Student: The target is an HTH gntR-type domain-containing protein from Pseudomonadota.

Target sequence: MNNEKLGQDERLPLYQRLSDEILARIASGEWLPGQSIPTEAELTKLYGVAIGTVRKAVDTLVSEGLLERSQGRGTFVRRPSFNASFFRFFRQIDSSGSQAVPTSQVLSRTLEQPPQAVIHALILKKHEQVVHLERVRVIEGQRKFYEDIWLPGSKFSRLLDVDPGRFGNLLYPFYEQQCGQHVASAQETLTVESASAETARILEIEEGKPVVVIERIALGYDRLPIEYRVSRGAAEGFRYQVEIT

Starting minibinder: SAIRVEIEETPDIDIIREFLDYVARSRESHIIDVDMEGDNLVVDVRITDSRGDVRDYHLVAPWKPN

Folding the sequences together gives this model.
């Protein structure tokens, strides 16, 4: 008779609505990467839902790699590792294991109207502007990558006001520090194209030479895109490496 | 799928692009090395599956700027 609990009146699972709410609070900064979230008992009280629903919501987020359980210590917002990203592209250039640490130089930062590809990649609203960063990555005095980076203006306009000397090699920690934006995951694609005149000039290579193109969309904890990046580097001597554990 | 690409007498750069896209989207560990030998693009790919079995691919195509 009474089977309303089984979703007669619901088109969406309650646990899914709860996991989306938990992610929204993480994305808003209420619970930061590396911090614990409220216990399952506390979440039951906060949302007025059964403990089984809470466990299912949390289990879903753990299976997606957004939360992690620590036995006896609680449930934490998982911090993804991005530390090895640059060296996975250029490890063969420095086969000796030398201290050839890459540096980065921001060539420009502007607030502008996005091109169509950026609108689609960032799922931008009508008339939403973007912060556009252009930078190069340098190893042993050679420009190895030229990067176009687009960020929603509504979330990243502070980057236009920071001291240029504050830009470091790693942007994702900088996004957290300056804008309160936390990267939870990223998706990448890879292809090869001819160097345009602009890419050739910036990378100091001949126009029409092959360049590897890496597109990356970085997502926040709310599963919404916060960075669209296109990185171009000379194909000769390029290495791309992914390790699945 | 680009994984079924075989070496042909006249290799096509678009086949290499499809293969790179396939590998980059895969959920298996992989290493992609790209180089030039003369006017040829050379792509070496190693894929390691979940059992640790390795497959190696060697793809070569003439590079034609556009």
């Amino acid at each position: 008779m009474n089977n309303e609990k089984l979703g007669q009146d619901e088109r969406l699972p309650l646990y899914q609505r709860l996991s989306d709410e938990i992610l929204a609070r993480i994305a808003s900064g209420e619970w930061l990467p590396g911090q614990s979230i409220p216990t399952e008992a506390e979440l039951t009280k906060l949302y007025g839902v059964a403990i089984g629903t809470v466990r299912k919501a949390v289990d879903t987020l753990v299976s997606e790699g957004l939360l992690e359980r620590s036995q006896g210590r609680g449930t934490f917002v998982r911090r993804p590792s991005f530390n090895a990203s640059f060296f996975r592209f250029f490890r063969q250039i420095d086969s000796s294991g030398s201290q050839a640490v890459p540096t980065s130089q921001v060539l420009s930062r502007t607030l502008e109207q996005p091109p169509q590809a950026v609108i689609h990649a960032l799922i931008l609203k009508k008339h939403e502007q973007v912060v556009h960063l252009e930078r190069v990555r340098v190893i042993e005095g050679q420009r190895k990558f030229y990067e176009d980076i687009w960020l929603p203006g509504s979330k990243f306009s502070r980057l236009l006001d920071v001291d240029p000397g504050r830009f470091g090699n790693l942007l994702y920690p900088f996004y957290e520090q300056q804008c309160g934006q936390h990267v939870a995951s990223a998706q990448e694609t890879l292809t090869v194209e001819s160097a345009s005149a602009e890419t050739a000039r910036i990378l100091e290579i001949e126009e029409g030479k092959p360049v590897v193109v890496i597109e990356r969309i970085a997502l926040g904890y709310d599963r919404l895109p916060i960075e669209y990046r296109v990185s171009r580097g000379a194909a000769e001597g390029f290495r791309y490496q992914v390790e699945i554990t | 799928s680009a994984i079924r690409v075989e070496i042909e007498e006249t290799p096509d750069i678009d086949i290499i692009r499809e293969f790179l896209d396939y590998v980059a989207r895969s959920r298996e560990s992989h290493i992609i090395d790209v180089d030039m030998e003369g006017d040829n693009l050379v792509v070496d790919v190693r894929i390691t599956d979940s059992r640790g079995d390795v497959r190696d691919y060697h793809l070569v195509a003439p590079w034609k700027p556009n």

Tutor: All structures and binding changes here are computed predictions, unconfirmed by measurement.

Student: Consider the binder mutations R to K at position 27, H to Q at 30 and D to L at 35. R27 grazes target I244, H30 lies against target Y240 and V242, and D35 hydrogen-bonds to the target's G237 backbone. Do they raise, lower or preserve binding?

Tutor: They lower predicted binding sharply. Positions 27 and 30 keep their contacts, but leucine cannot make aspartate's side-chain hydrogen bond, which may contribute.

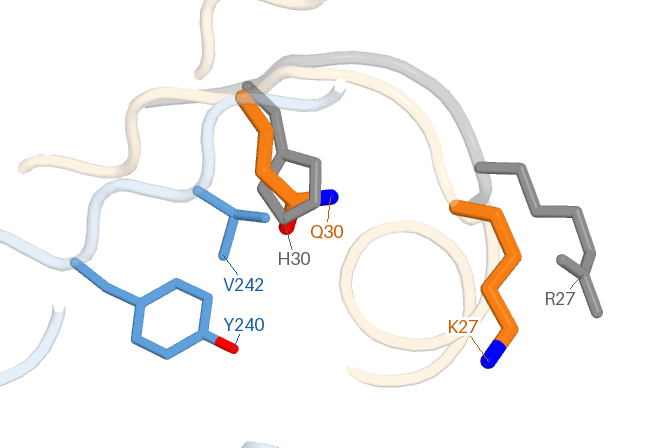
H to Q at 30 and R to K at 27 near target Y240 and V242, with old side chains gray, new ones orange and target residues blue. In every panel, a dashed line is a polar contact in that particular model; the text counts only contacts that most of the models share.

Student: Is binding preserved, improved or reduced following I to A at position 31, D to T at 33 and L to I at 41? On the target, I31 touches R239 and Q241, D33 forms a salt bridge with R239, and L41 meets V192 and P210.

Tutor: Roughly preserved, in the prediction. A31 makes little contact, T33 rests against target R239, and I41 keeps target V192. The salt bridge seems dispensable here.

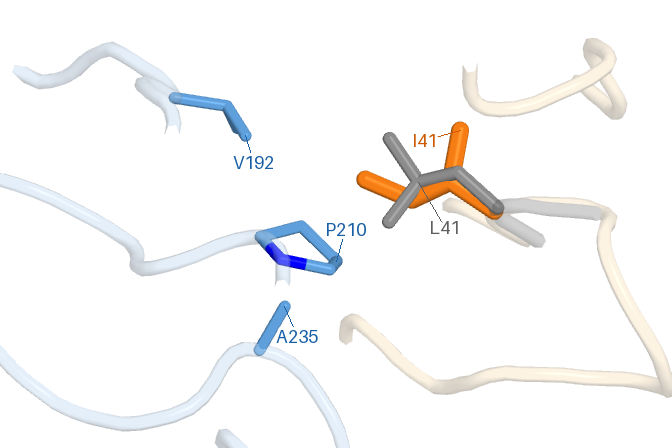
L to I at 41, with target V192, P210 and A235.

Student: Do R to P at position 17, D to S at 33 and K to R at 64 make the binder stick better? R17 hydrogen-bonds to the target's V192 backbone, D33 pairs with target R239, and K64 brushes target S194.

Tutor: No, predicted binding is far worse, with no reliable pose. Proline lacks a backbone NH and may disrupt the strand carrying position 17.

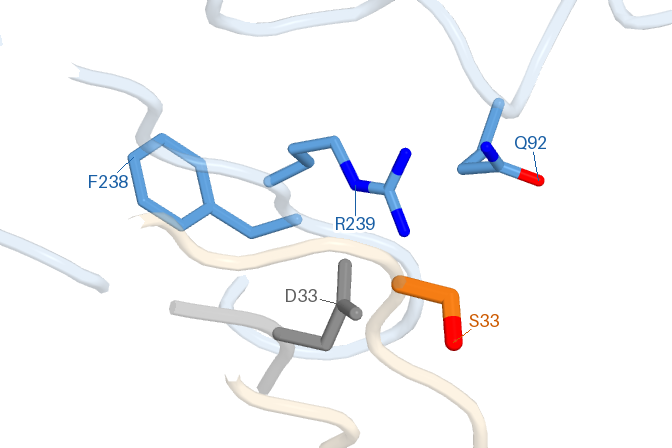
D to S at 33, overlaid on the earlier pose beside target Q92, F238 and R239.

Student: Tell me if L to F at position 20, E to L at 28 and K to L at 64 compromise binding. L20 contacts target L190, while E28 and K64 skim target I244 and S194.

Tutor: No, predicted binding is about the same. F20 keeps target L190 and adds T191, while binder N66 loses its bond to target S194. There appears to be room for phenylalanine.

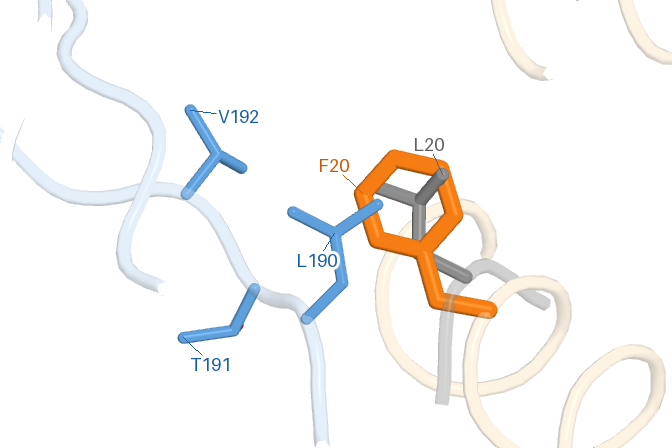
L to F at 20, with target L190, T191 and V192.

Student: Would H to V at position 30, D to N at 53 and W to F at 63 hurt the binder's grip? H30 touches target Y240 and V242, D53 has no stable contact, and W63 covers target V192 to S194, K209 and P210 and hydrogen-bonds to G208.

Tutor: No, binding is expected to hold steady. V30 keeps histidine's contacts. F63 loses target G208 and K209, but the smaller ring apparently covers enough of the patch.

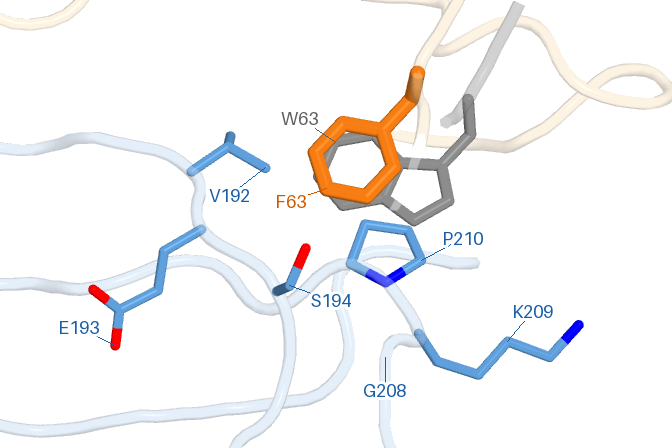
W to F at 63, with target V192 to S194 and G208 to P210.

Student: Tell me whether R to H at position 27, I to T at 31 and L to Q at 41 affect binding. R27 grazes target I244, I31 meets target R239 and Q241, and L41 touches target V192 and P210.

Tutor: They seem to: predicted binding weakens greatly, and no dependable pose emerges. Polar glutamine may suit that hydrophobic patch less than leucine or isoleucine does.

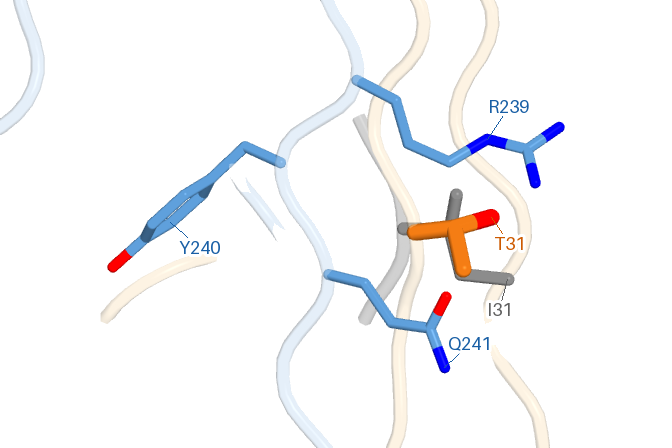
I to T at 31, with target R239, Y240 and Q241.

Student: Consider L to A at position 20, R to Y at 25 and E to K at 28. L20 leans on target L190, while R25 and E28 brush target T189 and I244. Does binding rise, fall or hold?

Tutor: It is predicted to fall steeply, leaving the binder's placement uncertain. Alanine may be too short to reach target L190, though its effect isn't isolated.

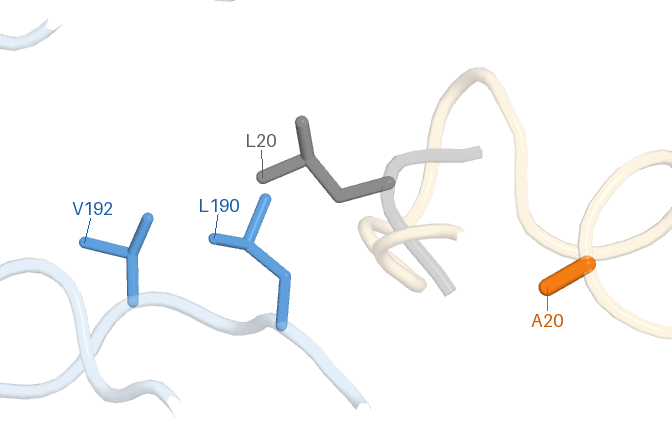
L to A at 20, overlaid on the earlier pose beside target L190 and V192.

Student: Is binding preserved, improved or reduced following L to Y at position 20, R to F at 27 and D to L at 33? The old residues meet target L190, I244 (faintly) and R239, respectively.

Tutor: Greatly reduced in the prediction, without a trustworthy pose. Since F20 and T33 are tolerated, tyrosine's hydroxyl or a greasy leucine beside target R239 could be responsible, as could F27.

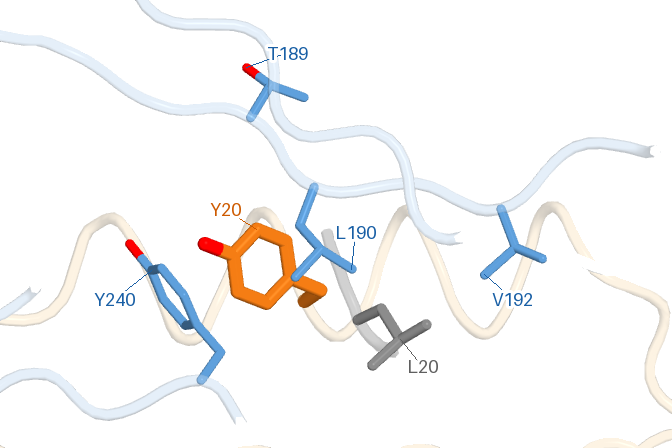
L to Y at 20, with target T189, L190, V192 and Y240.

Student: Do R to H at position 17, L to I at 41 and K to F at 64 make it stick better? R17 bonds to the target's V192 backbone, L41 contacts target V192 and P210, and K64 skims target S194.

Tutor: No, modelled binding is much worse, and the pose is unresolved. I41 is tolerated in another mutant, so the cause may be histidine's shorter reach or F64.

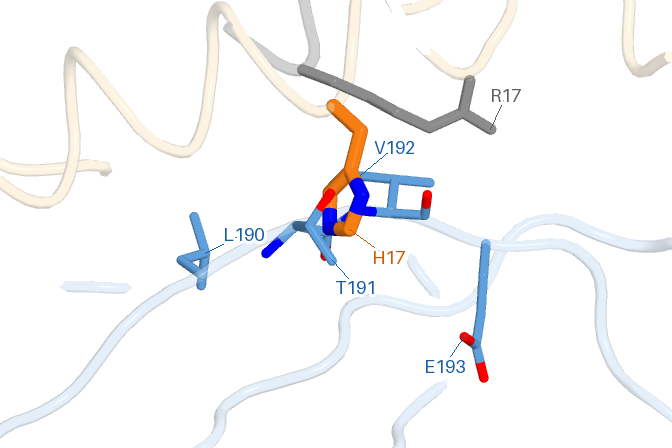
R to H at 17, overlaid on the earlier pose beside target L190 to E193.

Student: Tell me if A to L at position 24, H to V at 30 and K to P at 64 compromise binding. A24 only just reaches target E188 and L190, H30 touches target Y240 and V242, and K64 brushes target S194.

Tutor: They don't; they strengthen predicted binding, and this mutant replaces the starting design as the current lead. L24 nestles against target E188, T189, L190 and Y240. V30 keeps its backbone bond to target V242, and P64 has no lasting contact. Leucine plausibly fills space that alanine leaves empty, but all three mutations come together.

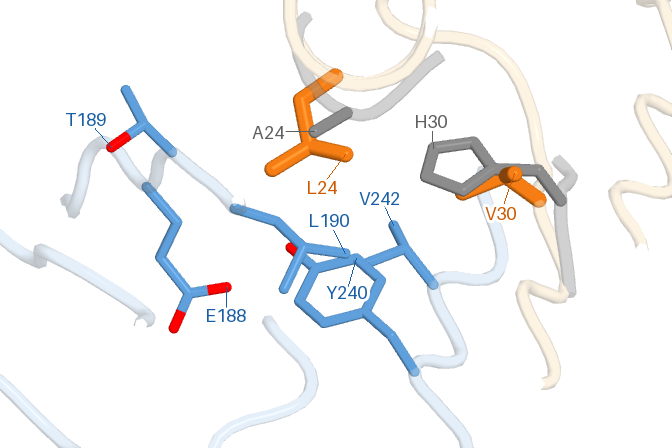
A to L at 24 and H to V at 30, with target E188 to L190, Y240 and V242.

Student: Would E to P at position 28, V to A at 34 and L to K at 41 hurt the current lead's grip? E28 grazes target V242 and I244, V34 sits against target A235 and F238, and L41 against target V192 and P210.

Tutor: Yes, they are predicted to weaken it severely, with no credible pose. Each is suspect: proline interrupts a strand, alanine removes packing, and lysine brings charge to a hydrophobic patch.

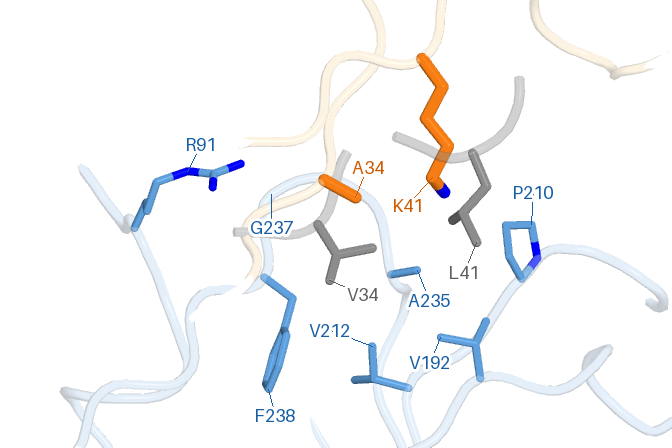
V to A at 34 and L to K at 41, overlaid on the earlier pose near target V192, P210, A235 and F238.

Student: Tell me whether L to V at position 20, R to K at 27 and D to L at 33 affect binding. L20 touches target L190, R27 skims target I244, and D33 now forms salt bridges with target R91 and R239.

Tutor: They seem to: computed binding drops heavily. V20 and K27 keep their contacts, but L33 loses both bridges. With threonine tolerated earlier, position 33 may need polarity more than charge.

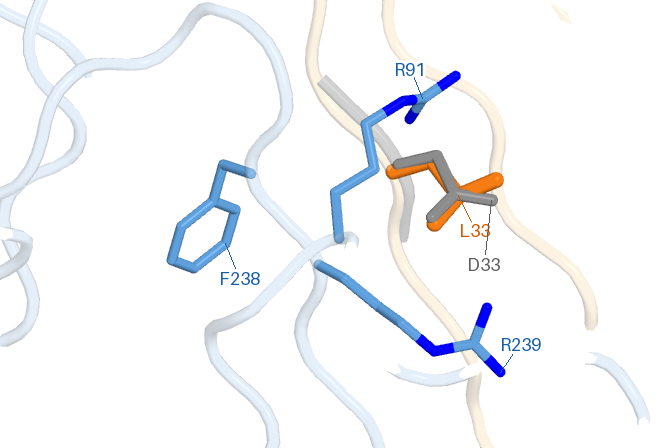
D to L at 33, with target R91, F238 and R239.

Student: Consider L to Y at position 20 and Y to F at 22. L20 contacts target L190, and Y22 has no consistent target contact. Do they raise, lower or preserve binding?

Tutor: They lower predicted binding greatly. The pose shifts, neither new residue holds the target, and binder R17 loses its bond to target V192. Tyrosine's hydroxyl may fit poorly where phenylalanine is accepted.

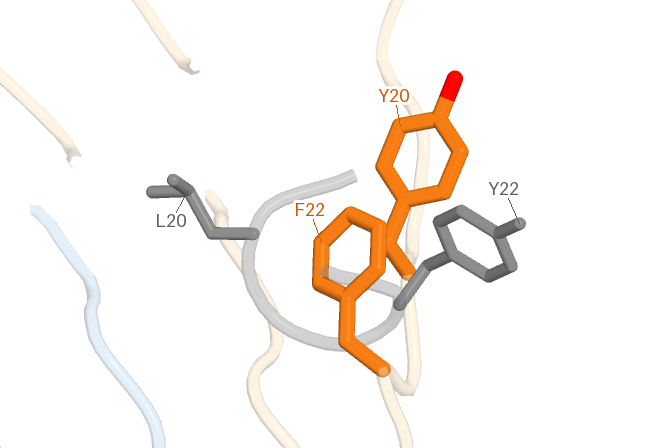
L to Y at 20 and Y to F at 22, with the old binder overlaid on the new pose.

Student: Is binding preserved, improved or reduced following D to V at position 14 and E to M at 18? Neither old residue touches the target steadily.

Tutor: Improved, by prediction, and this becomes the current lead. The pose shifts: V14's backbone bonds to target T191, while M18 pairs backbones with target E188 and lies against Y240. Binder I16 now pairs with target L190, L20 moves to target A186 and V242, and Y22 and V23 settle near target P80. Replacing both acids with hydrophobic residues may let this strand zip along the target's.

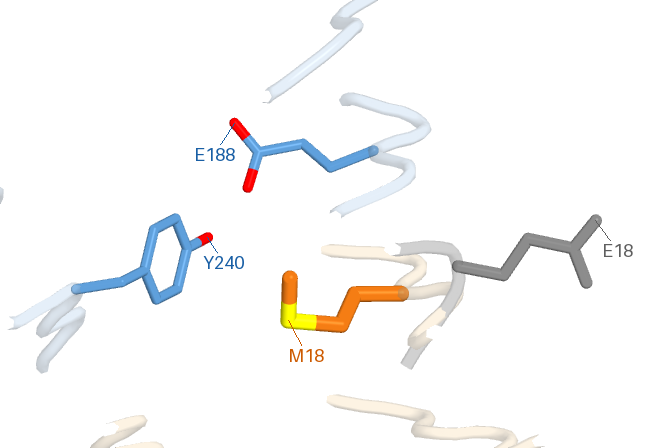
E to M at 18 beside target E188 and Y240, with the old binder overlaid on the new pose.

Student: Do R to E at position 17, D to P at 21 and S to Q at 26 make it stick better? All touch lightly: R17 at target E188 and T189, D21 at target E64, A184, S185 and I244, and S26 at target I244.

Tutor: No, predicted binding is far worse. The contacts stay faint and don't explain it, though proline might strain the strand.

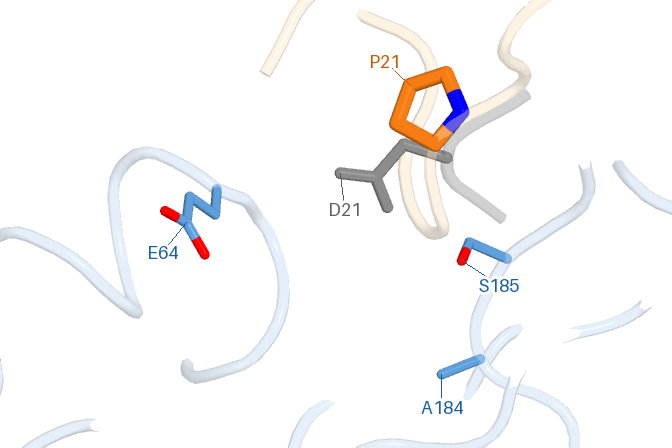
D to P at 21, with target E64, A184 and S185.

Student: Tell me if D to N at position 21, Y to S at 22 and I to R at 32 compromise binding. D21 makes glancing contacts, Y22 nests among target P80, F82, F87, Y172 and V183 to A186, and I32 meets target L190 and Y240.

Tutor: Yes, predicted binding is badly compromised. N21 grazes target I244, S22 touches only target F86, and R32 keeps its backbone bond to target Y240 but loses the packing there. Emptying the aromatic pocket is probably a major cost.

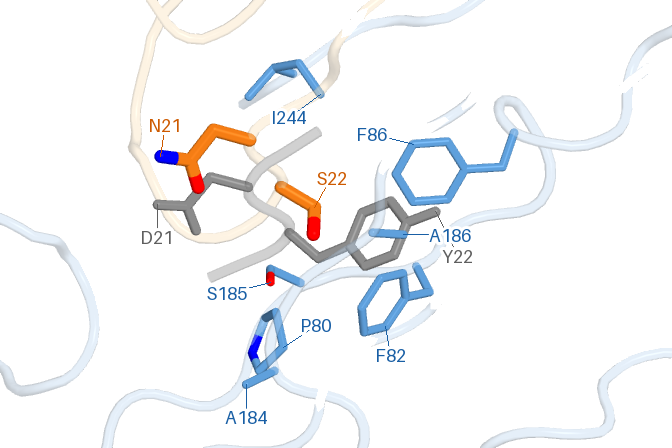
Y to S at 22 and D to N at 21, near target P80, F82, F86 and A184 to A186.

Student: Would F to M at position 19 and V to L at 23 hurt the grip? F19 lies along target S185 to Q187, and V23 contacts target L66, R78, P80, A184 and Y221.

Tutor: No, binding is expected to hold steady, and the current lead stays. M19 touches more lightly, while L23 keeps valine's contacts, suggesting that either aliphatic residue fits.

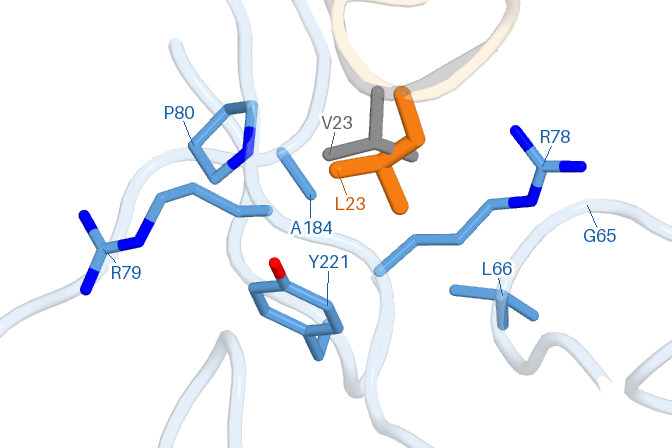
V to L at 23, with target L66, R78, P80, A184 and Y221.

Student: Tell me whether I to D at position 3, I to V at 16 and L to M at 20 affect binding. Their side chains rest on target I244, L190 and V242, respectively.

Tutor: They seem to: predicted binding weakens greatly. D3 and V16 lose that packing, while M20 keeps target V242 and adds E188. Binder Y22 also loses its backbone bond to target A184. Reduced hydrophobic contact and looser strand pairing may both matter.

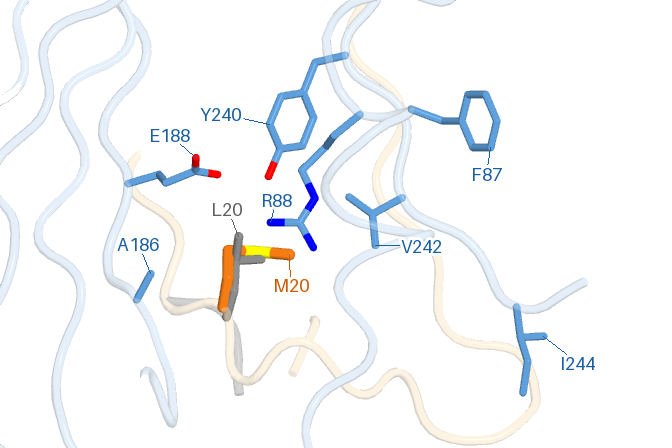
L to M at 20, near target A186, E188, Y240 and V242.

Student: Which design is best overall?

Tutor: The one combining A to L at position 24, H to V at 30, K to P at 64, D to V at 14 and E to M at 18. Its predicted binding is far better than the starting design's, and its interface is confidently modelled.

Final sequence: SAIRVEIEETPDIVIIRMFLDYVLRSRESVIIDVDMEGDNLVVDVRITDSRGDVRDYHLVAPWPPN

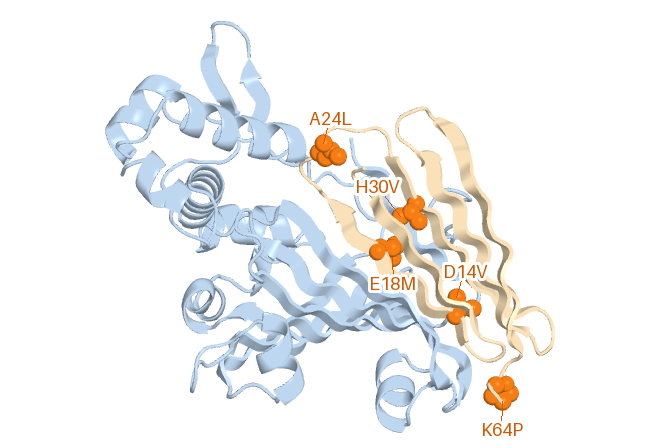
The final complex, with the target pale blue, the binder pale orange and side chains that differ from the start as orange spheres.

Student: What does this target want from a binder?

Tutor: The predictions favor backbone pairing along two target strands: binder positions 14 to 22 against target A184 to T191, and 28 to 34 against target G237 to I244. They favor hydrophobic side chains at binder 16, 18, 20 and 32 over target L190, Y240 and V242, at 3 beside target I244, and at 34 and 41 near target F238 and V192. They also favor an aromatic at binder 22 in the pocket by target F82, valine or leucine at 23, an aromatic at 63, and a polar residue such as aspartate at 33, facing target R91 and R239.

They argue against proline in the pairing strands, polar or charged replacements at 3, 32 and 41, and very small residues at 20, 22 and 34. Because every mutant combines mutations, each of these preferences is an inference.